A phenylalanine in a loop, lying beside a strand of mostly greasy residues and an aspartate, marked this site on a PRC-barrel domain-containing protein from Cuniculiplasma. The binder was a 125-residue nanobody, numbered sequentially rather than by an antibody scheme. All structures and binding effects described here were computed, and none was measured.

Target sequence: MISTDALIEKPVYTEKGVLVGNVYDVILDFESGNVYGLLIKDTNSNVVSEGIPISIPFRWIKSIGDAILLLTFPEKVSYNRREVN

Starting nanobody: QVQLVESGGGSVQAGGSLRLSCAASGSTSSILAMGWFRQAPGKEREGVAALTAKSGTTYYANSVKGRFTVSLDNAKNTVYLQMNSLKPEDTALYYCAAFAVRGFGSSRPLSPQYWGQGTQVTVSA

This is the structural model for those sequences.
Amino acid sequence: MISTDALIEKPVYTEKGVLVGNVYDVILDFESGNVYGLLIKDTNSNVVSEGIPISIPFRWIKSIGDAILLLTFPEKVSYNRREVN
Amino acid sequence: QVQLVESGGGSVQAGGSLRLSCAASGSTSSILAMGWFRQAPGKEREGVAALTAKSGTTYYANSVKGRFTVSLDNAKNTVYLQMNSLKPEDTALYYCAAFAVRGFGSSRPLSPQYWGQGTQVTVSA
Repeated sequence: MISTDALIEKPVYTEKGVLVGNVYDVILDFESGNVYGLLIKDTNSNVVSEGIPISIPFRWIKSIGDAILLLTFPEKVSYNRREVN
Repeated sequence: QVQLVESGGGSVQAGGSLRLSCAASGSTSSILAMGWFRQAPGKEREGVAALTAKSGTTYYANSVKGRFTVSLDNAKNTVYLQMNSLKPEDTALYYCAAFAVRGFGSSRPLSPQYWGQGTQVTVSA
């Protein structure tokens, strides 16, 4: 059965321990043939303006365990959404 | 370990169709996404189509959009590439690839970890 529960629905926390949201899916950087990052559909409005969906670049990930911990996260995330192609 | 076995390649005239299959076996629950890549003689390997395992989000190279369709039959652990309106420039060795995460307690760059041996597609004018 092809599926993954390795990342999906895991909570993502900023480096300061603040919840960003839960992983909804992965995003591919198809031109490079790599995983770009993680899509979080329902975000914490305290750290993402208006609770909009965001993408987390894979390079920002510090660790993946029961939760995903980020190396860094902007103090305020802009209104611009990253497009998922 | 994941093993990927491609099939369905062959020769066809321009305008024809082929359907490639990639059967996955082994630790398939670790797969995040699957895709098709191709390499023509003298060129670098390029992505053709892919889909994510959870939501089925699809990706296509601009050169194949509208002509190729990637799909998954989860009951058979098989991903397909339906290739329609084939052109001579689609001639290449086509590889199935799988993106997986190993070592859940660490962060690592994710490129395809598993590859098939490839199946040849040849499109004559």

In the starting model, CDR1 lay along the target's N-terminus, CDR2 followed the stretch from Asp25 to Phe30, and CDR3 covered Gly33 to Val35 and reached Phe58. Each variant was made from the working design, the best so far, and compared with it.

## Positions 28 and 99

The pair p.Thr28Ile/p.Phe99Trp was superior by the score and became the working design. The binder's Phe99 had rested against target Gly33, Asn34 and Val35. Tryptophan traded Asn34 for Leu28 and added a hydrogen bond to the Gly33 backbone, which a phenyl ring cannot donate. Binder Ile28 stayed against target Ile2 but lost threonine's bond to the Met1 backbone. The indole was a plausible source of the gain, though neither substitution was tested alone.

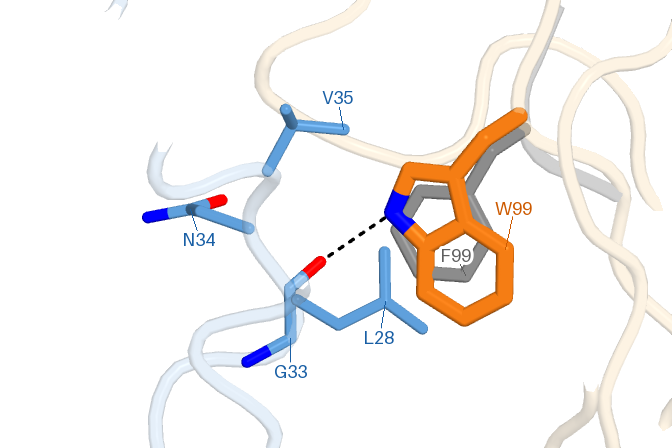
Close-up of p.Phe99Trp with target Leu28, Gly33, Asn34 and Val35, showing the old side chain in gray, the new one in orange and target residues in blue. Throughout, dashed lines are the polar contacts of just the one model drawn; the discussion ignores those that don't recur across predictions.

## Positions 29, 50 and 110

Together, p.Ser29Phe/p.Ala50Val/p.Leu110Val were predicted to be severely damaging. The nanobody could no longer be placed with confidence, so there were no new contacts to read. Previously, its Ser29 had skimmed the target's N-terminus, Ala50 had met target Phe30, and Leu110 had touched Phe58 while pairing backbones with Val35. Crowding at 29 or lost reach at 110 was conceivable, but no single cause could be identified.

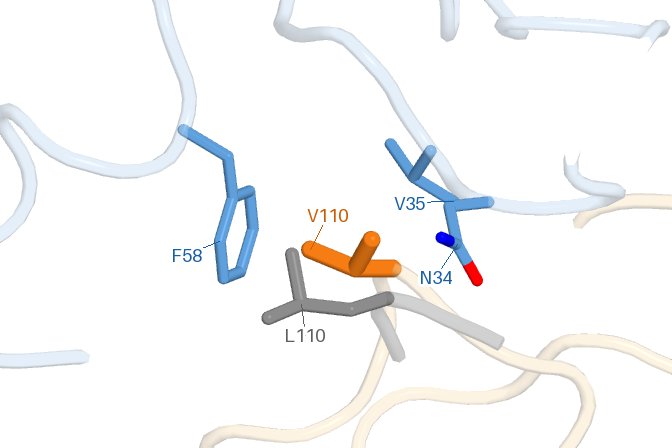
Close-up of p.Leu110Val with target Asn34, Val35 and Phe58.

## Position 52

With p.Thr52Lys, the design was inferior by the score. Lysine replaced threonine's hydrogen bond to target Asp25 with a salt bridge and also bonded to the Val26 backbone. However, binder Tyr59 lost its bond to the target's Leu28 backbone, and contacts with Leu28 and Gly33 disappeared elsewhere. The long side chain may have displaced its neighbors, costing more than the charge pair returned.

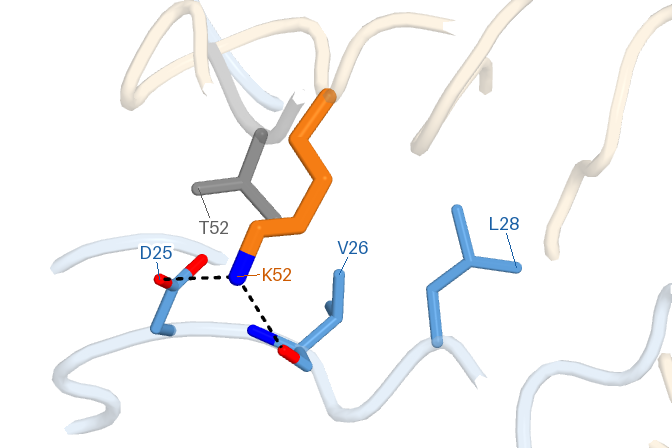
Close-up of p.Thr52Lys with target Asp25, Val26 and Leu28.

## Position 50

The substitution p.Ala50Tyr was predicted to be advantageous and was carried forward. Alanine had reached only target Phe30, whereas tyrosine lay against Leu28, Phe30 and Gly33 and hydrogen-bonded to the Phe30 backbone. Binder Ala61 and Phe104 also gained contacts, while Ala33, Phe37 and Thr52 each gave one up. The ring apparently filled a hydrophobic space while finding a partner for its hydroxyl.

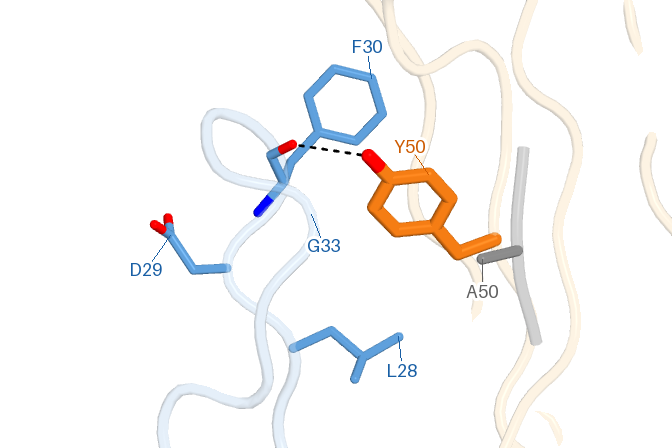
Close-up of p.Ala50Tyr with target Leu28, Asp29, Phe30 and Gly33.

## Positions 54 and 55

Changing two CDR2 neighbors, p.Lys54Gly/p.Ser55Thr, gave a variant that was superior by the score and became the working design. Lysine had leaned on target Ile8 and Asp25, while glycine bonded to Asp25 through its backbone. Threonine kept serine's contact with target Tyr24 and its bonds to Asp25, and fitted more closely against that aspartate. CDR1 also gained backbone hydrogen bonds with target Ser3 and Ala6. The loop seemed to settle around the carboxylate, although the two contributions were not separated.

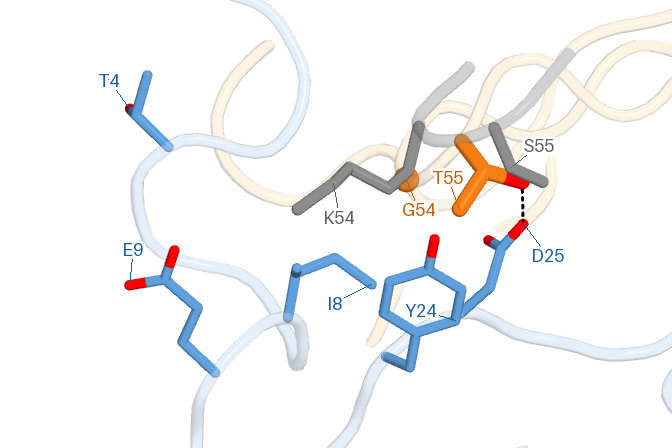
Close-up of p.Lys54Gly/p.Ser55Thr with target Ile8, Tyr24 and Asp25.

## Positions 99 and 112

For p.Trp99Met/p.Pro112Gln, the score was far inferior. Methionine still touched target Leu28 and Gly33, but lost Val35 and the indole's bond to Gly33. Proline had only grazed Gly33, and glutamine found no lasting partner. The nanobody shifted on the target, and CDR1 lost its new backbone bonds. Either the missing ring or a CDR3 loosened by losing proline could have been responsible.

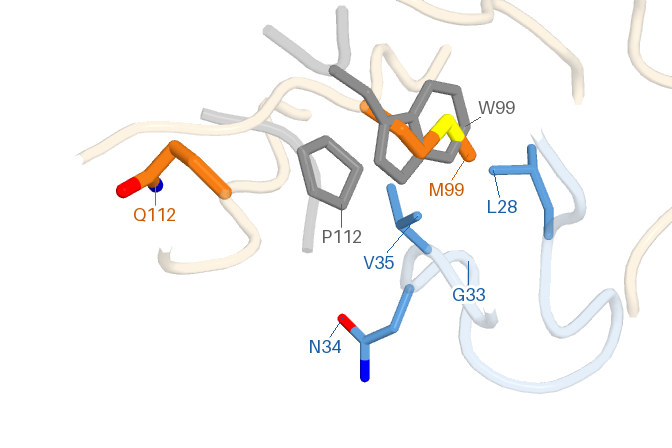
Close-up of p.Trp99Met/p.Pro112Gln with target Leu28, Gly33, Asn34 and Val35.

## Positions 59 and 103

The variant p.Tyr59Phe/p.Gly103Pro was predicted to be strongly damaging. Binder Phe59 kept the ring contacts with target Leu28 and Phe30 but had no hydroxyl to bond to the Leu28 backbone. Position 103 remained marginal, brushing target Ile64 instead of Phe58. The lost bond was a likely cost, though proline may also have distorted CDR3.

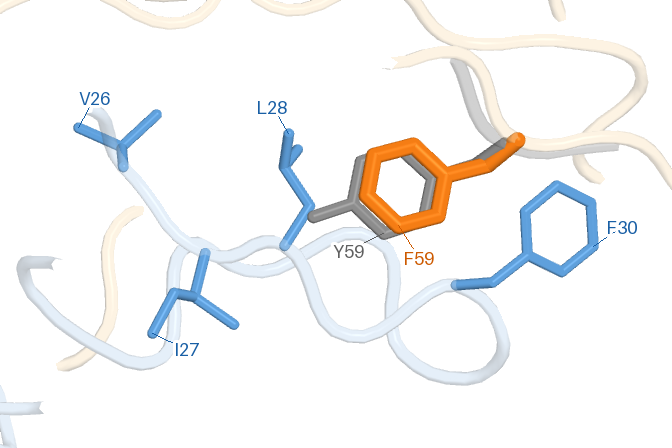
Close-up of p.Tyr59Phe with target Val26, Ile27, Leu28 and Phe30.

## Position 50 again

On its own, p.Tyr50Ser was far inferior by the score. Serine scarcely reached target Leu28 and Phe30, and tyrosine's bond to the Phe30 backbone was gone. CDR1 lost bonds to target Ser3 as well. A hydroxyl evidently offered little without the ring that positioned it and covered the hydrophobic surface.

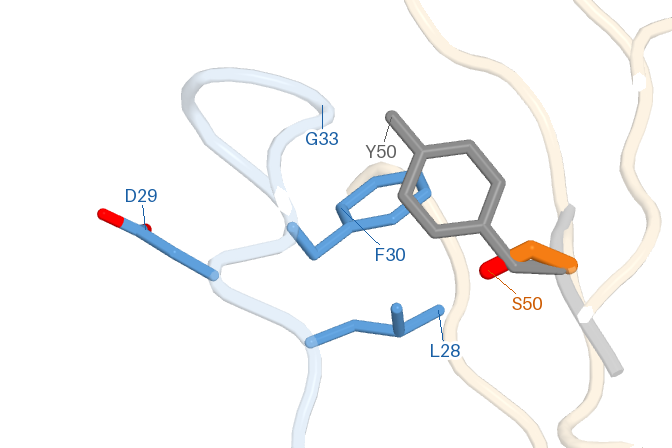
Close-up of p.Tyr50Ser with target Leu28, Asp29, Phe30 and Gly33.

## Positions 32, 103 and 105

The combination p.Leu32Tyr/p.Gly103Lys/p.Gly105Ser was predicted to be advantageous and became the working design. Binder Leu32 had touched target Leu7 and Val26, and tyrosine extended that coverage to Ile8 and Val35, although CDR1 gave up some bonding to Ser3. Neither Lys103 nor Ser105 held a persistent target contact. Fuller hydrophobic packing at 32 was the simplest explanation, but replacing the glycines could also have steadied CDR3.

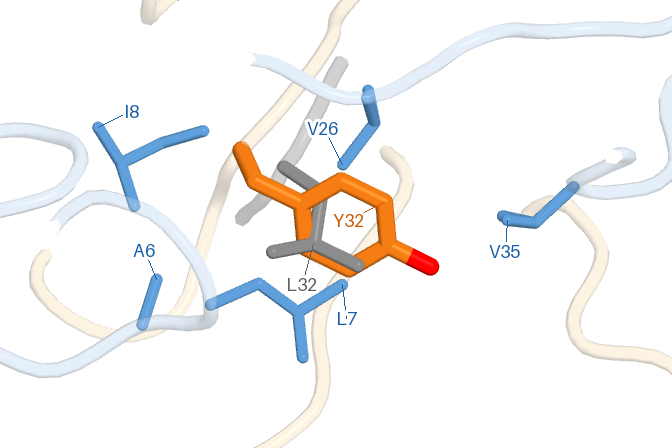
Close-up of p.Leu32Tyr with target Leu7, Ile8, Val26 and Val35.

## Position 111

Introducing p.Ser111Leu made the design far inferior by the score. Serine had sat at the fringe of target Gly33 and Asn34, and leucine pressed against Asn34. Meanwhile, binder Phe104 lost target Phe58 and Ile61, and Tyr32 lost Ile8. Bulk against this polar residue may have pushed CDR3 off more useful hydrophobic contacts.

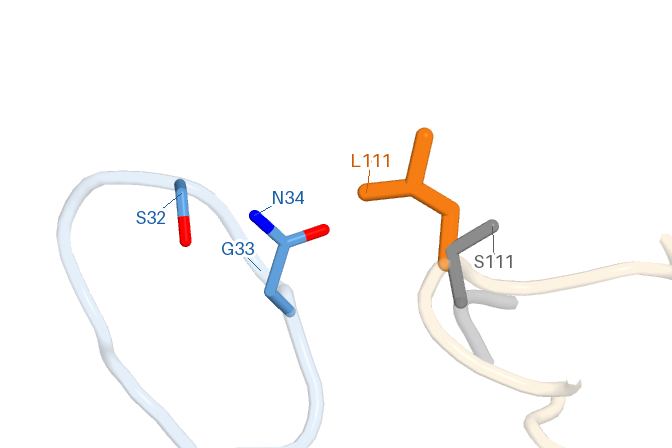
Close-up of p.Ser111Leu with target Ser32, Gly33 and Asn34.

## Position 54

The prediction for p.Gly54Arg was that it would be damaging. Arginine lay against target Ile8 and Tyr24 and formed a salt bridge with Glu9. The backbone bonds from binder positions 54 and 55 to target Asp25 both disappeared, however, as did Tyr59's contact with Phe30. As at position 52, a new salt bridge apparently failed to repay the disturbance around it.

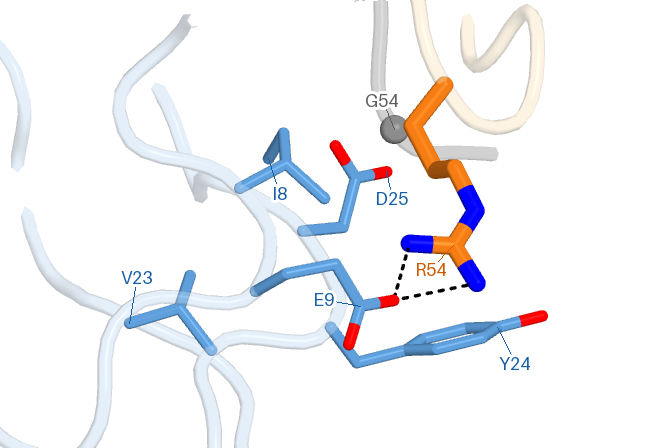
Close-up of p.Gly54Arg with target Ile8, Glu9, Tyr24 and Asp25.

## Positions 59 and 104

The double substitution p.Tyr59Pro/p.Phe104Asp was far inferior by the score, and no reliable binding arrangement emerged. Binder Tyr59 had engaged target Leu28 and Phe30, while Phe104 had covered Phe58, Ile61, Ser63 and Ile64. Proline removed both a ring and a hydroxyl, and aspartate brought charge to a largely nonpolar patch. Either might have been enough.

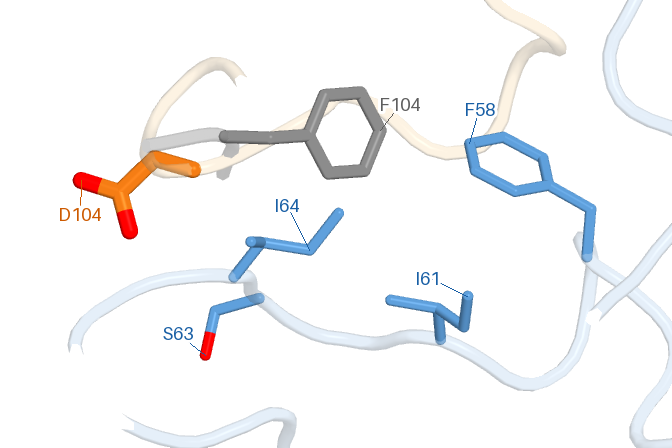
Close-up of p.Phe104Asp, with the variant laid onto the earlier design's pose, beside target Phe58, Ile61, Ser63 and Ile64.

## Position 101

Next came p.Val101Ser, which was predicted to be damaging. Valine had made a hydrophobic contact with target Leu7. Serine instead touched Ala6 and hydrogen-bonded to the backbones of Asp5 and Leu7. Such bonds compete with water, and they probably did not compensate for uncovering the leucine.

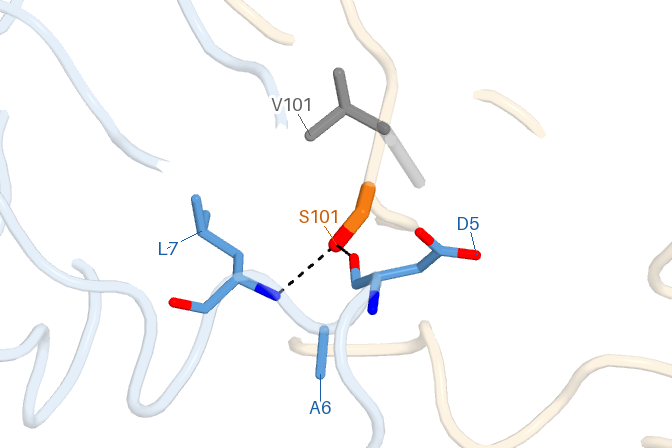
Close-up of p.Val101Ser with target Asp5, Ala6 and Leu7.

## Position 54 again

With p.Gly54Asp, the score was far inferior, and the model yielded no trustworthy placement. Glycine's backbone had bonded to target Asp25, so the substitution would have put one carboxylate close to another. Repulsion, added to the loss of glycine's flexibility, was a reasonable inference.

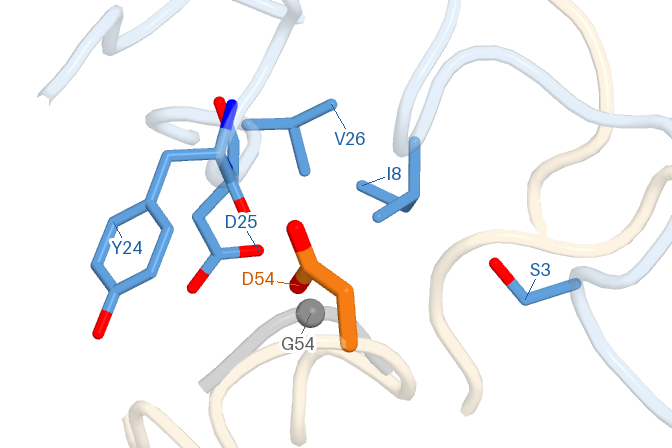
Close-up of p.Gly54Asp, with the variant laid onto the earlier design's pose, beside target Ile8, Tyr24, Asp25 and Val26.

## Position 32

The substitution p.Tyr32Trp was predicted to be severely damaging, leaving the complex without a dependable pose. Tyrosine had fitted among target Leu7, Ile8, Val26 and Val35. Since both leucine and tyrosine had been accommodated there, the wider indole probably exceeded the available space.

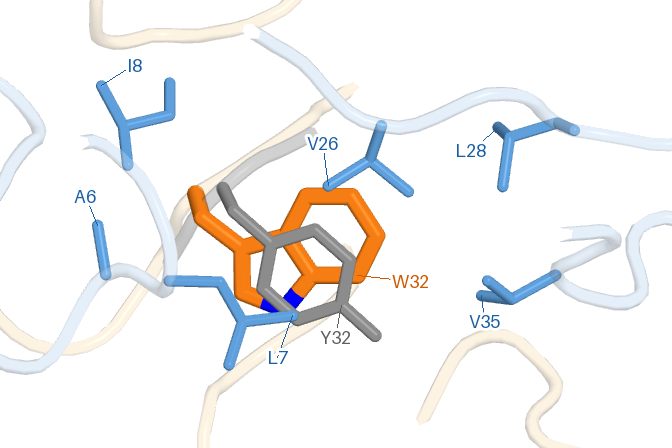
Close-up of p.Tyr32Trp with target Leu7, Ile8, Val26 and Val35.

## Positions 54, 102 and 105

The variant p.Gly54Phe/p.Arg102Ile/p.Ser105Asn was inferior by the score. Binder Phe54 met target Ile8, but the backbone bonds from 54 and 55 to Asp25 were lost, even as binder Thr57 gained a bond to that aspartate. Ile102 gave up arginine's faint contact with target Asp5, and position 105 stayed clear of the target. The resemblance to p.Gly54Arg pointed toward position 54 without isolating it.

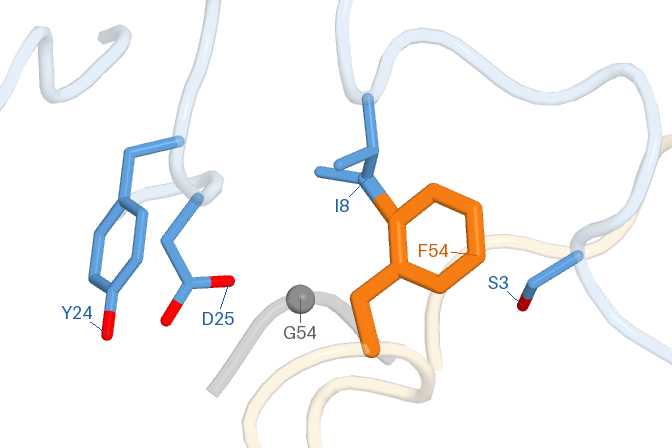
Close-up of p.Gly54Phe with target Ser3, Ile8, Tyr24 and Asp25.

## The resulting design

The best design carried p.Thr28Ile/p.Leu32Tyr/p.Ala50Tyr/p.Lys54Gly/p.Ser55Thr/p.Phe99Trp/p.Gly103Lys/p.Gly105Ser. It was far superior to the start by the score, and its interface was predicted with confidence.

Final nanobody: QVQLVESGGGSVQAGGSLRLSCAASGSISSIYAMGWFRQAPGKEREGVAYLTAGTGTTYYANSVKGRFTVSLDNAKNTVYLQMNSLKPEDTALYYCAAWAVRKFSSSRPLSPQYWGQGTQVTVSA

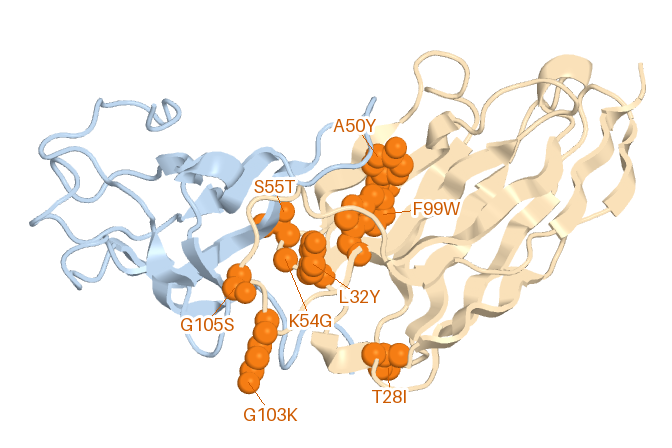
The whole final complex, with the target in pale blue, the binder in pale orange and side chains that differ from the start as orange spheres.

The predictions favored aromatic side chains that could also hydrogen-bond to the target's backbone around Leu28, Phe30 and Gly33. These were binder Tyr50, Tyr59 and Trp99, with Tyr50 best supported because it was tested alone. Around target Asp25, they favored a compact CDR2 with threonines at 52 and 55 and glycine at 54.

The remaining modelled interface was mostly hydrophobic. Binder Tyr32 and Val101 covered target Leu7, Phe104 and Leu110 met Phe58, and Ile28 and Ile31 lay against Ile2. Backbone pairing from binder Ser29 and Ile31 to the target's N-terminus, and from Leu110 to Val35, complemented those contacts.

The predictions disfavored lysine at binder position 52, charged or bulky residues at 54, tryptophan at 32, leucine at 111, and serine at 50 or 101. Variants that removed Tyr59, Trp99 or Phe104 also scored poorly, though always alongside another substitution. Overall, they favored side chains sized to the hydrophobic patches that left the backbone hydrogen bonds in CDR2 intact.